# Designing a minibinder for a thyroglobulin type-1 domain

The target is a thyroglobulin type-1 domain-containing protein from Euteleostomi.

Target sequence: MCPSVTRRAGTGPCSRPRTMCERWQQSLLEHYGGSPRSDQYVPQCDVEGNFTPLQCHGDSGYCWCVDESGREIQGTRSEPGSTPPCKS

Starting binder sequence: PEELIKEIKKLLKKVKKLLKKVYEHSKDETQTFYRQMKEEYESAKKKLKKIEKDGGSEEEIEKVLHNAEFIYRFLKREFEP

In silico complex, binder last:
């Protein structure tokens, strides 16, 4: 049984392949201890396991935009506390 | 402490090789991964050089070793044949 109503690849008792974003996220959370600081980056993944357009360091660090492949879009890096206008 | 430093050097050498392979093999798909792992590698290398010059506590050295091992295991998992 899958207790989550949303599809989340790579979690729970349902064996689903995890994407590179999800594997990276899990590994970094394990390494950092689950709560990344503002100078630690843990990739944010959407429900399909792709990089979300907006990526940030921790809770209040720098943010930037990424394309569909997870590549940083040059010139989109913002200051802490600001978010760039990323395409969704 | 010298044994730990040797181990860190060995791990960073392996990490450098794997980073090169990751970039060449998946440069269009993993550039964010590569950039972050390379930054972690460079940070560990810089910390090691400082420890070699000024000395460091065993705790500092073990932290650098742990970080280097993490980078290596993560990259190896992605590209191990």
């Amino acid at each position: 049984m899958c207790p989550s109503v949303t599809r989340r690849a790579g979690t729970g008792p349902c064996s689903r392949p995890r994407t590179m974003c999800e594997r990276w996220q899990q590994s970094l959370l394990e390494h950092y201890g689950g709560s990344p600081r503002s100078d630690q980056y843990v990739p944010q993944c959407d429900v399909e396991g792709n990089f979300t357009p907006l990526q940030c360091h921790g809770d209040s660090g720098y943010c930037w935009c990424v394309d569909e492949s997870g590549r940083e879009i040059q010139g989109t890096r913002s200051e802490p506390g600001s978010t760039p206008p990323c395409k969704s | 402490p010298e044994e730990l430093i040797k181990e860190i050097k060995k791990l960073l050498k392996k990490v450098k090789k794997l980073l090169k392979k990751v970039y060449e093999h998946s440069k269009d798909e993993t550039q964010t991964f590569y950039r972050q792992m390379k930054e972690e590698y460079e940070s560990a290398k810089k910390k090691l050089k400082k420890i070699e010059k000024d000395g460091g506590s065993e705790e500092e050295i073990e932290k650098v070793l742990h970080n280097a091992e993490f980078i290596y295991r993560f990259l190896k998992r992605e590209f191990e044949p």

All structures and effects on binding described here are computed predictions, not measurements.

## The binder's loop and the helices that follow it

Trial 1. Are the binder mutations Glu29Gln and Gln31Tyr in the loop, with Glu78Lys in helix 3, predicted to be deleterious to binding? The starting design has no reliable placement on the target, so its contacts are unknown.

Result: Yes, they are predicted to be deleterious. The variant cannot be placed reliably either, so no contacts explain the loss.

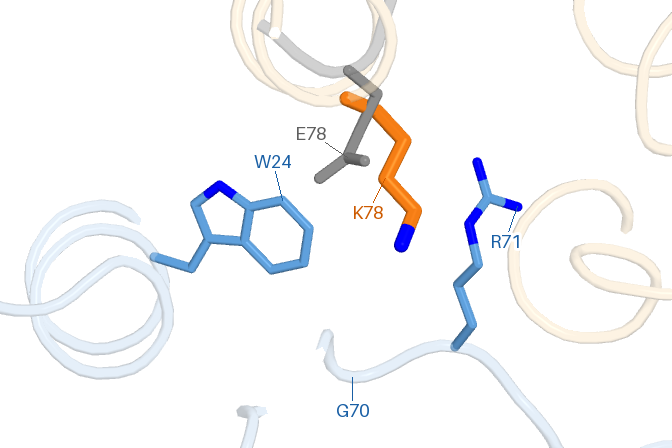
Glu78Lys near target Trp24, Gly70 and Arg71, with the old binder laid onto the new pose, the old side chain gray, the new one orange and target residues blue. These views use one predicted model apiece and draw its polar contacts as dashes; the text goes by what most predictions agree on, which may be fewer bonds.

Trial 2. Do Arg35Tyr and Glu40Asp in helix 2, with Phe70His in helix 3, strengthen predicted binding? The running best is still the starting design, where these residues have no known partners.

Result: No, predicted binding gets weaker. The pose remains uncertain, and so does the cause.

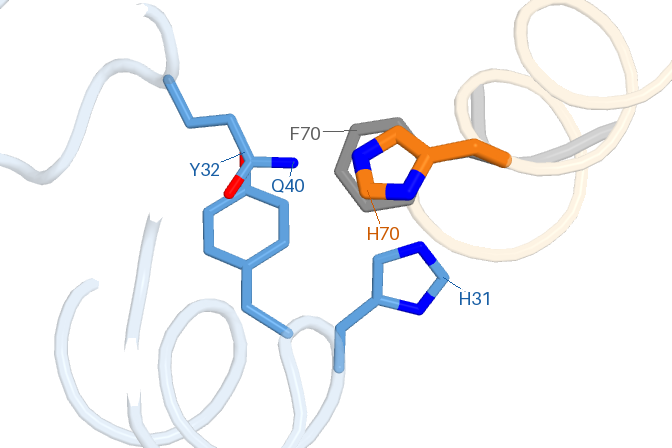
Phe70His near target His31, Tyr32 and Gln40, with the old binder laid onto the new pose.

Trial 3. Does the Phe33Val variant gain or lose predicted affinity compared with the running best? No contacts can be assigned to the original phenylalanine in helix 2.

Result: It gains predicted affinity and becomes the running best. The binder now takes a definite position, with Val33 against target Trp24 and Pro43. A compact hydrophobic side chain probably fits where the larger ring does not.

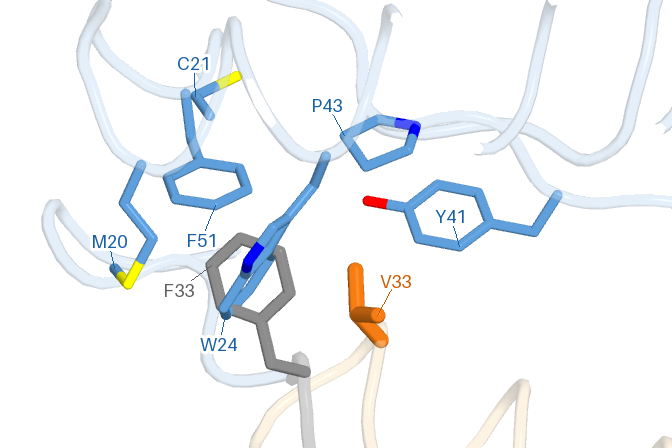
Phe33Val among target Met20, Cys21, Trp24, Tyr41, Pro43 and Phe51.

## Along the target's helix

Trial 4. Is the Glu40Arg, Phe74Tyr and Arg77Asn variant predicted to bind worse than the running best? Binder Glu40 hydrogen-bonds to target Tyr32. In helix 3, binder Phe74 rests on target Trp24 and Ser27, and binder Arg77 hydrogen-bonds to that serine.

Result: Yes, it is predicted to be far worse, and it no longer docks convincingly. Lost hydrogen bonds or a buried tyrosine hydroxyl could be responsible, but the three effects cannot be separated.

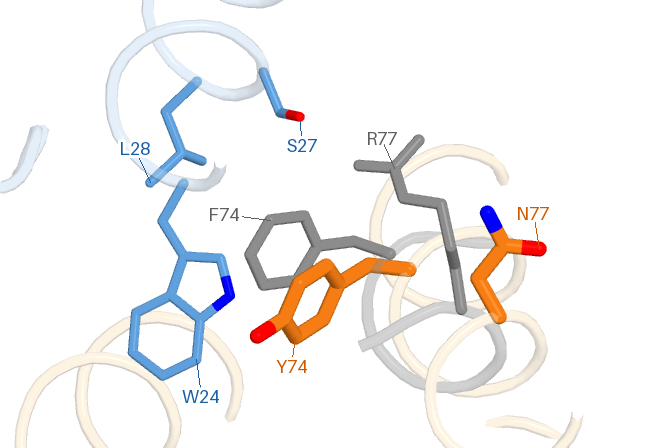
Phe74Tyr and Arg77Asn near target Trp24, Ser27 and Leu28, with the variant laid onto the earlier pose.

Trial 5. Is Glu78Lys alone deleterious to modelled binding? Binder Glu78 forms a salt bridge with target Arg23, and both touches and hydrogen-bonds to target Trp24.

Result: Yes, it is highly deleterious in the model, leaving no dependable pose. Reversing the charge likely turns attraction to the arginine into repulsion.

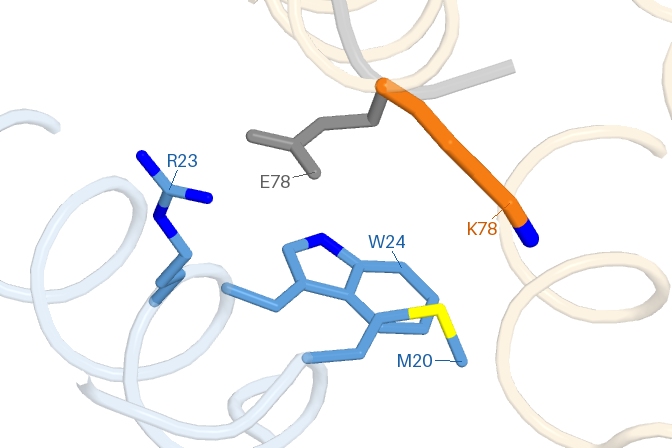
Glu78Lys beside target Met20, Arg23 and Trp24.

Trial 6. Do Lys63Asn, Asn67Asp and Ala68Leu in helix 3 strengthen predicted binding? Binder Asn67 hydrogen-bonds to target His31, while the other two make no lasting contact.

Result: Yes, they greatly strengthen predicted binding, and all three are carried forward. The binder shifts, and its Asp67 forms a salt bridge with target Arg37 and hydrogen bonds with target Tyr32 and Gln40. Binder Asn63 only grazes that arginine, and Leu68 has no regular partner.

Elsewhere, binder Gln31 leaves target Trp24 and Ser69 for Arg71, binder Thr32 moves from target Trp64 to Trp24, and binder Val33 reaches target Met20. Adding an acid and removing a lysine near target Arg37 plausibly improves the charge match, though no mutation is tested alone.

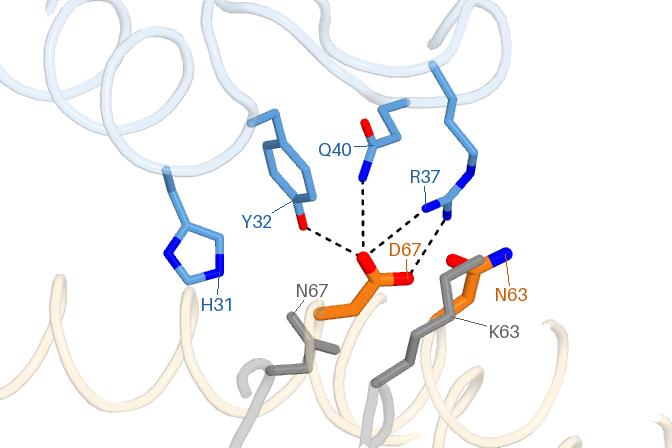
Asn67Asp and Lys63Asn with target His31, Tyr32, Arg37 and Gln40.

## The aromatic patch and its edges

Trial 7. Does the Gln36Leu variant gain or lose computed affinity? Binder Gln36, in helix 2, nestles against target Trp24, Tyr41 and Trp64.

Result: It loses a great deal of computed affinity, and its placement becomes unreliable. Aromatic surroundings do not guarantee that a more hydrophobic residue helps: this site may need glutamine's slimmer shape or polar tip.

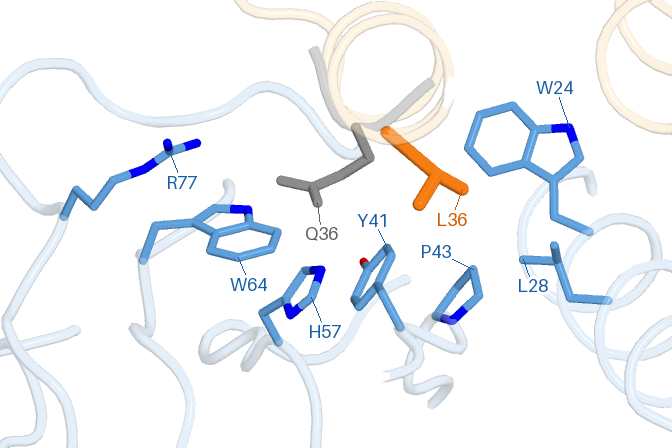
Gln36Leu among target Trp24, Leu28, Tyr41, Pro43, His57, Trp64 and Arg77.

Trial 8. Is the Thr30Asn, Met37Asn and His66Ser variant expected to bind worse than the running best? Binder Thr30, in the loop, has no consistent contact. Binder Met37 lies against target Trp24, and binder His66 leans on target His31 and Tyr32, hydrogen-bonding to the former.

Result: No, it is expected to bind better and becomes the running best. Binder Asn30 makes a backbone-to-backbone hydrogen bond with target Glu72 and touches target Gln74. Binder Ser66 keeps hydrogen bonds to target His31, while binder Asn37 hardly reaches target Trp24. Binder Phe70 now meets that tryptophan, and binder Phe74 leaves target Ser27. Anchoring the loop may contribute, but the gain belongs to the set.

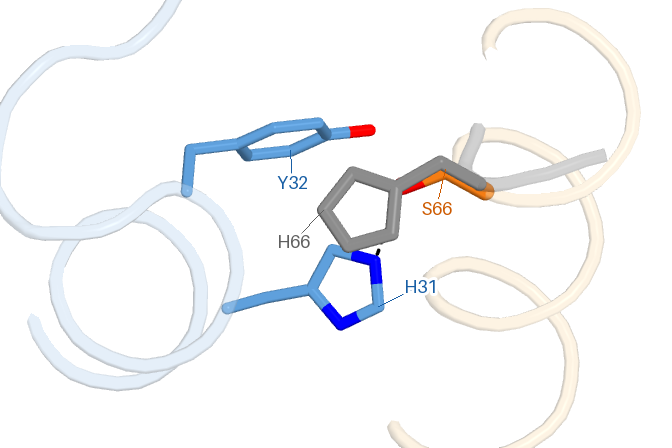
His66Ser beside target His31 and Tyr32.

Trial 9. Is Asn30Met predicted to be deleterious? Binder Asn30 ties the loop to target Glu72 and Gln74.

Result: Yes, it is deleterious to predicted binding. Binder Met30 lies against target Met20 instead. Binder Asp28 loses its salt bridge to target Arg71 and, along with binder Glu29, engages target Ser69, while binder Thr32 leaves target Tyr41. Asparagine may favor a loop shape that permits the backbone bond to target Glu72, which neither threonine nor methionine makes.

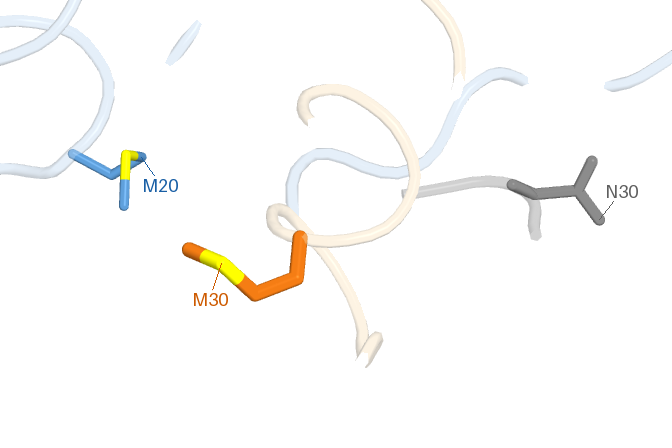
Asn30Met near target Met20, with the old binder laid onto the new pose.

Trial 10. Do Gln36Phe, Glu40Arg and Phe74Lys strengthen modelled binding? Binder Gln36 contacts target Trp24, Tyr41 and Trp64, binder Glu40 now hydrogen-bonds to target His57, and binder Phe74 covers target Met20 and Trp24.

Result: No, modelled binding gets much weaker, and no trustworthy pose emerges. Crowding at position 36 and a positive charge on a hydrophobic surface at position 74 are both plausible causes.

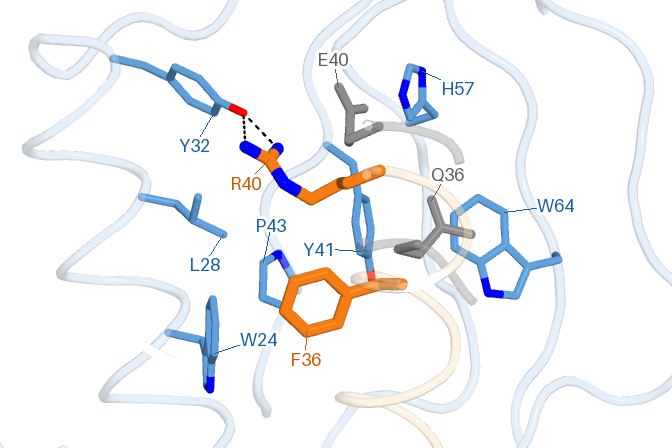
Gln36Phe and Glu40Arg among target Trp24, Leu28, Tyr32, Tyr41, Pro43, His57 and Trp64.

## Charged contacts and their neighbors

Trial 11. Does the Arg35Val, Glu40Lys and Phe74Met variant gain or lose predicted affinity? Binder Arg35 forms a salt bridge with target Glu72, though it lies near the like-charged target Arg77. Binder Glu40 bonds to target His57, and binder Phe74 contacts target Met20 and Trp24.

Result: Predicted affinity falls sharply. In a shifted pose, binder Val35 only brushes target Glu72 and Arg77, binder Lys40 hydrogen-bonds to target Tyr32, and binder Met74 meets target Trp24, Ser27 and Leu28. These contacts apparently cannot make up for the missing salt bridge and the packing lost by binder Asn30 and Thr32.

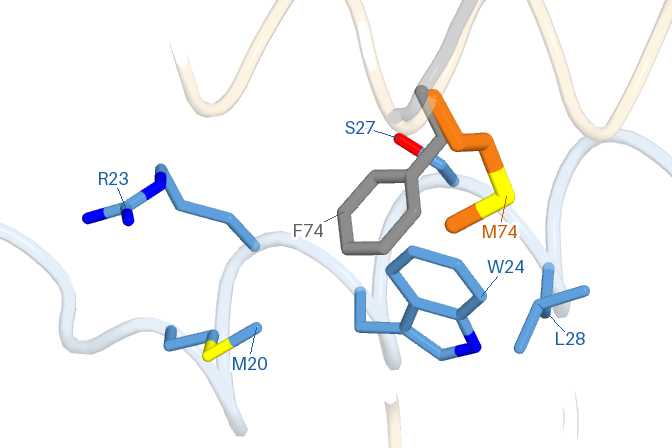
Phe74Met with target Met20, Arg23, Trp24, Ser27 and Leu28.

Trial 12. Is the Arg35Glu, Ser66Val and Asp67Glu variant computed to bind worse than the running best? Binder Arg35 pairs with target Glu72, binder Ser66 with target His31, and binder Asp67 with target Tyr32 and Arg37.

Result: Yes, computed binding is far worse, with no settled placement. Any of the three might contribute: Glu35 could repel target Glu72, valine lacks serine's hydroxyl, and Glu67 may be too long for aspartate's partners.

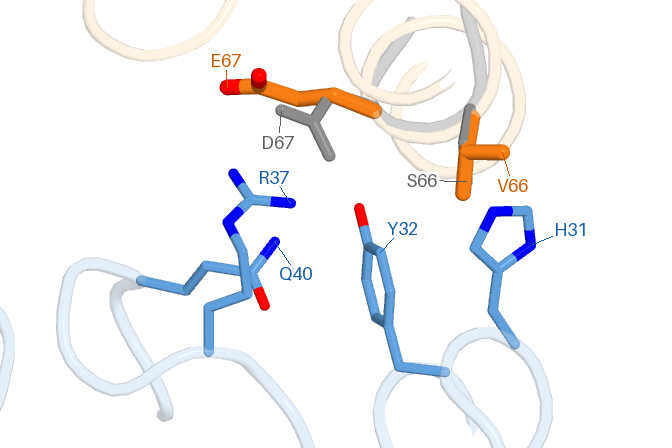
Asp67Glu and Ser66Val near target His31, Tyr32, Arg37 and Gln40, with the variant laid onto the earlier pose.

Trial 13. Are Asn37Tyr, Glu40Gln and Glu78Asp deleterious to predicted binding? Binder Asn37 skims target Trp24, and binder Glu40 bonds to target His57. Binder Glu78 touches target Met20 and forms a salt bridge with target Arg23.

Result: Yes, they are predicted to be strongly deleterious. Binder Tyr37 gains packing and a hydrogen bond with target Trp24, but binder Gln40 scarcely reaches target Tyr41 and His57. Binder Asp78 hydrogen-bonds to target Ser27 and, through its backbone, Arg23, without the salt bridge. Binder Asn30 and Thr32 also lose contacts. Together, the losses probably outweigh the tyrosine's gains.

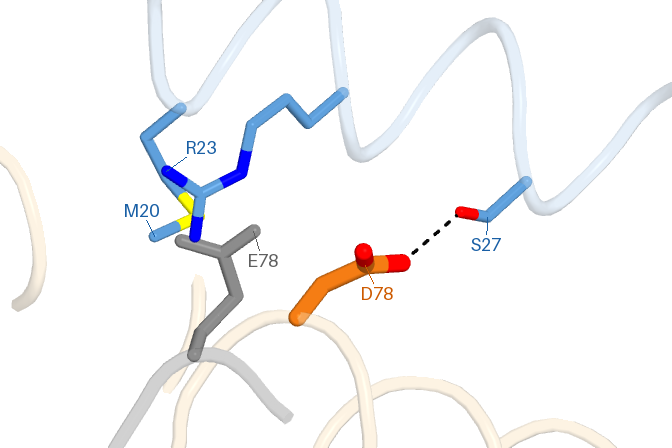
Glu78Asp beside target Met20, Arg23 and Ser27.

## Around the target's loops

Trial 14. Do Gln31His, Asn37Tyr and Phe74Ser strengthen computed binding? Binder Gln31 lightly touches target Ser69, Gly70 and Arg71. Binder Asn37 grazes target Trp24, and binder Phe74 sits on target Met20 and Trp24.

Result: No, computed binding gets far weaker, and the pose becomes uncertain. Removing the phenylalanine ring may leave a hydrophobic surface uncovered, although the other mutations could also matter.

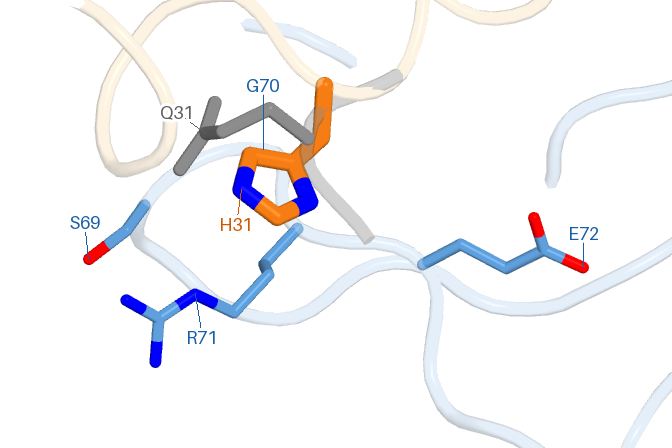
Gln31His near target Ser69, Gly70, Arg71 and Glu72.

Trial 15. Does the Asp28Tyr, Glu39Tyr and Glu40Asn variant gain or lose modelled affinity? Binder Asp28 and Glu39 form salt bridges with target Arg71 and Arg77, respectively. Binder Glu39 also hydrogen-bonds to target Tyr62, as binder Glu40 does to target His57.

Result: It loses modelled affinity. Binder Tyr28 and Asn40 find no stable partners, and Tyr39 makes only glancing contact with target His57 and Tyr62. The acids probably suit these basic and polar residues better than neutral replacements do.

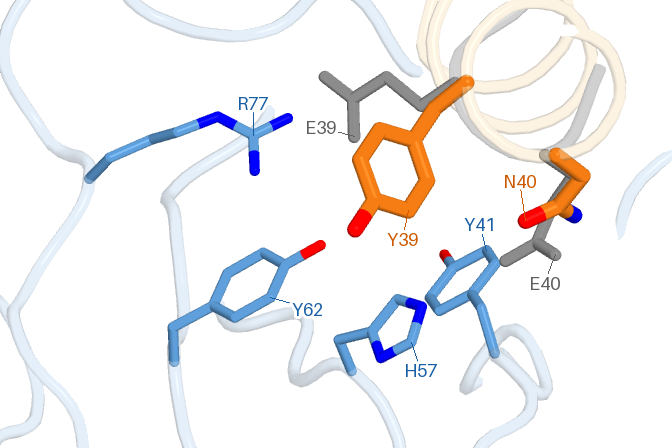
Glu39Tyr and Glu40Asn with target Tyr41, His57, Tyr62 and Arg77.

Trial 16. Is the Asp28Pro, Ser66Glu and Glu69Pro variant predicted to bind worse than the running best? Binder Asp28 pairs with target Arg71. Binder Ser66 hydrogen-bonds to target His31, which binder Glu69 just brushes.

Result: Yes, it is predicted to be much worse and cannot be positioned with confidence. Proline at position 69 may distort helix 3, while the other mutations may disrupt polar contacts.

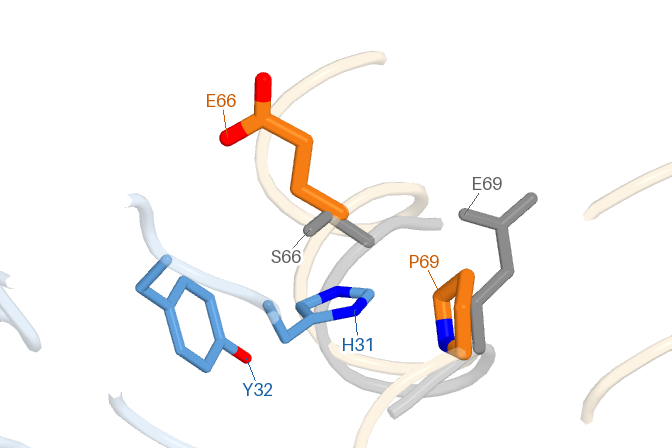
Ser66Glu and Glu69Pro near target His31 and Tyr32, with the variant laid onto the earlier pose.

Trial 17. Is Gln31Met deleterious to predicted binding? Binder Gln31 has only marginal contact with target Ser69, Gly70 and Arg71.

Result: No, it is predicted to be about neutral, and it is not carried forward. Binder Met31 rests against target Arg71, a contact that seems to add little.

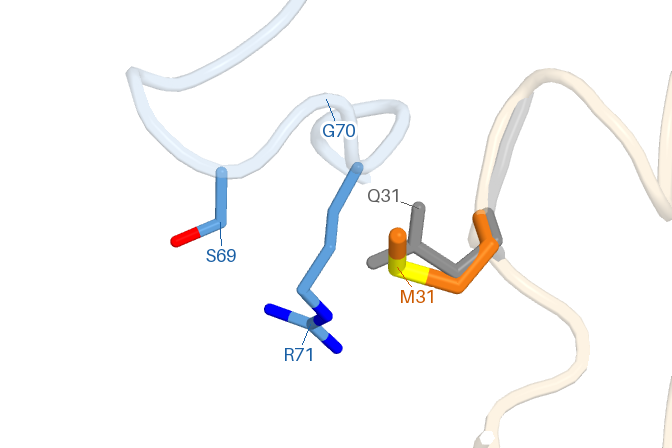
Gln31Met beside target Ser69, Gly70 and Arg71.

## The interface as a whole

The best design comes from trial 8 and is predicted to bind far better than the start, with a confidently modelled interface. It carries Thr30Asn, Phe33Val, Met37Asn, Lys63Asn, His66Ser, Asn67Asp and Ala68Leu.

Final binder sequence: PEELIKEIKKLLKKVKKLLKKVYEHSKDENQTVYRQNKEEYESAKKKLKKIEKDGGSEEEIENVLSDLEFIYRFLKREFEP

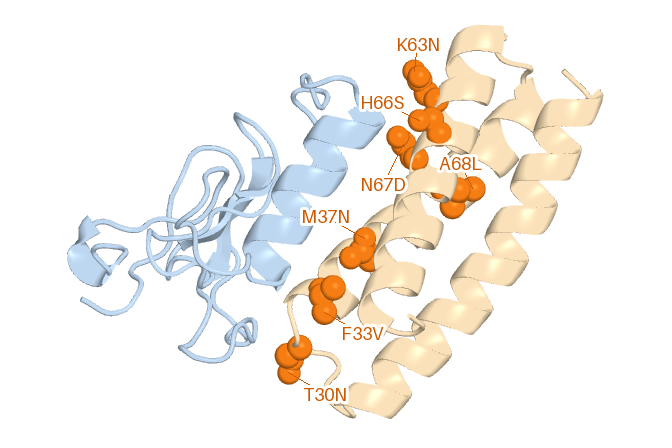
The whole final complex, with the target pale blue, the binder pale orange and side chains that differ from the start as orange spheres.

The predictions favor a binder that surrounds target Trp24 with compact Thr32 and Val33, slender Gln36, and aromatic Phe70 and Phe74. Around this core, they favor matched charges: binder Asp28, Glu39, Asp67 and Glu78 face target Arg71, Arg77, Arg37 and Arg23, respectively, and binder Arg35 faces target Glu72. Hydrogen bonds link binder Asn30, Glu40, Ser66 and Arg77 to target Glu72, His57, His31 and Ser27, in that order.

Single mutations give the clearest predictions of what to avoid in the binder: methionine at 30, phenylalanine at 33, leucine at 36 and lysine at 78. Combined mutations suggest, less firmly, keeping Glu40 and Phe74, preserving the salt bridges and leaving proline out of helix 3.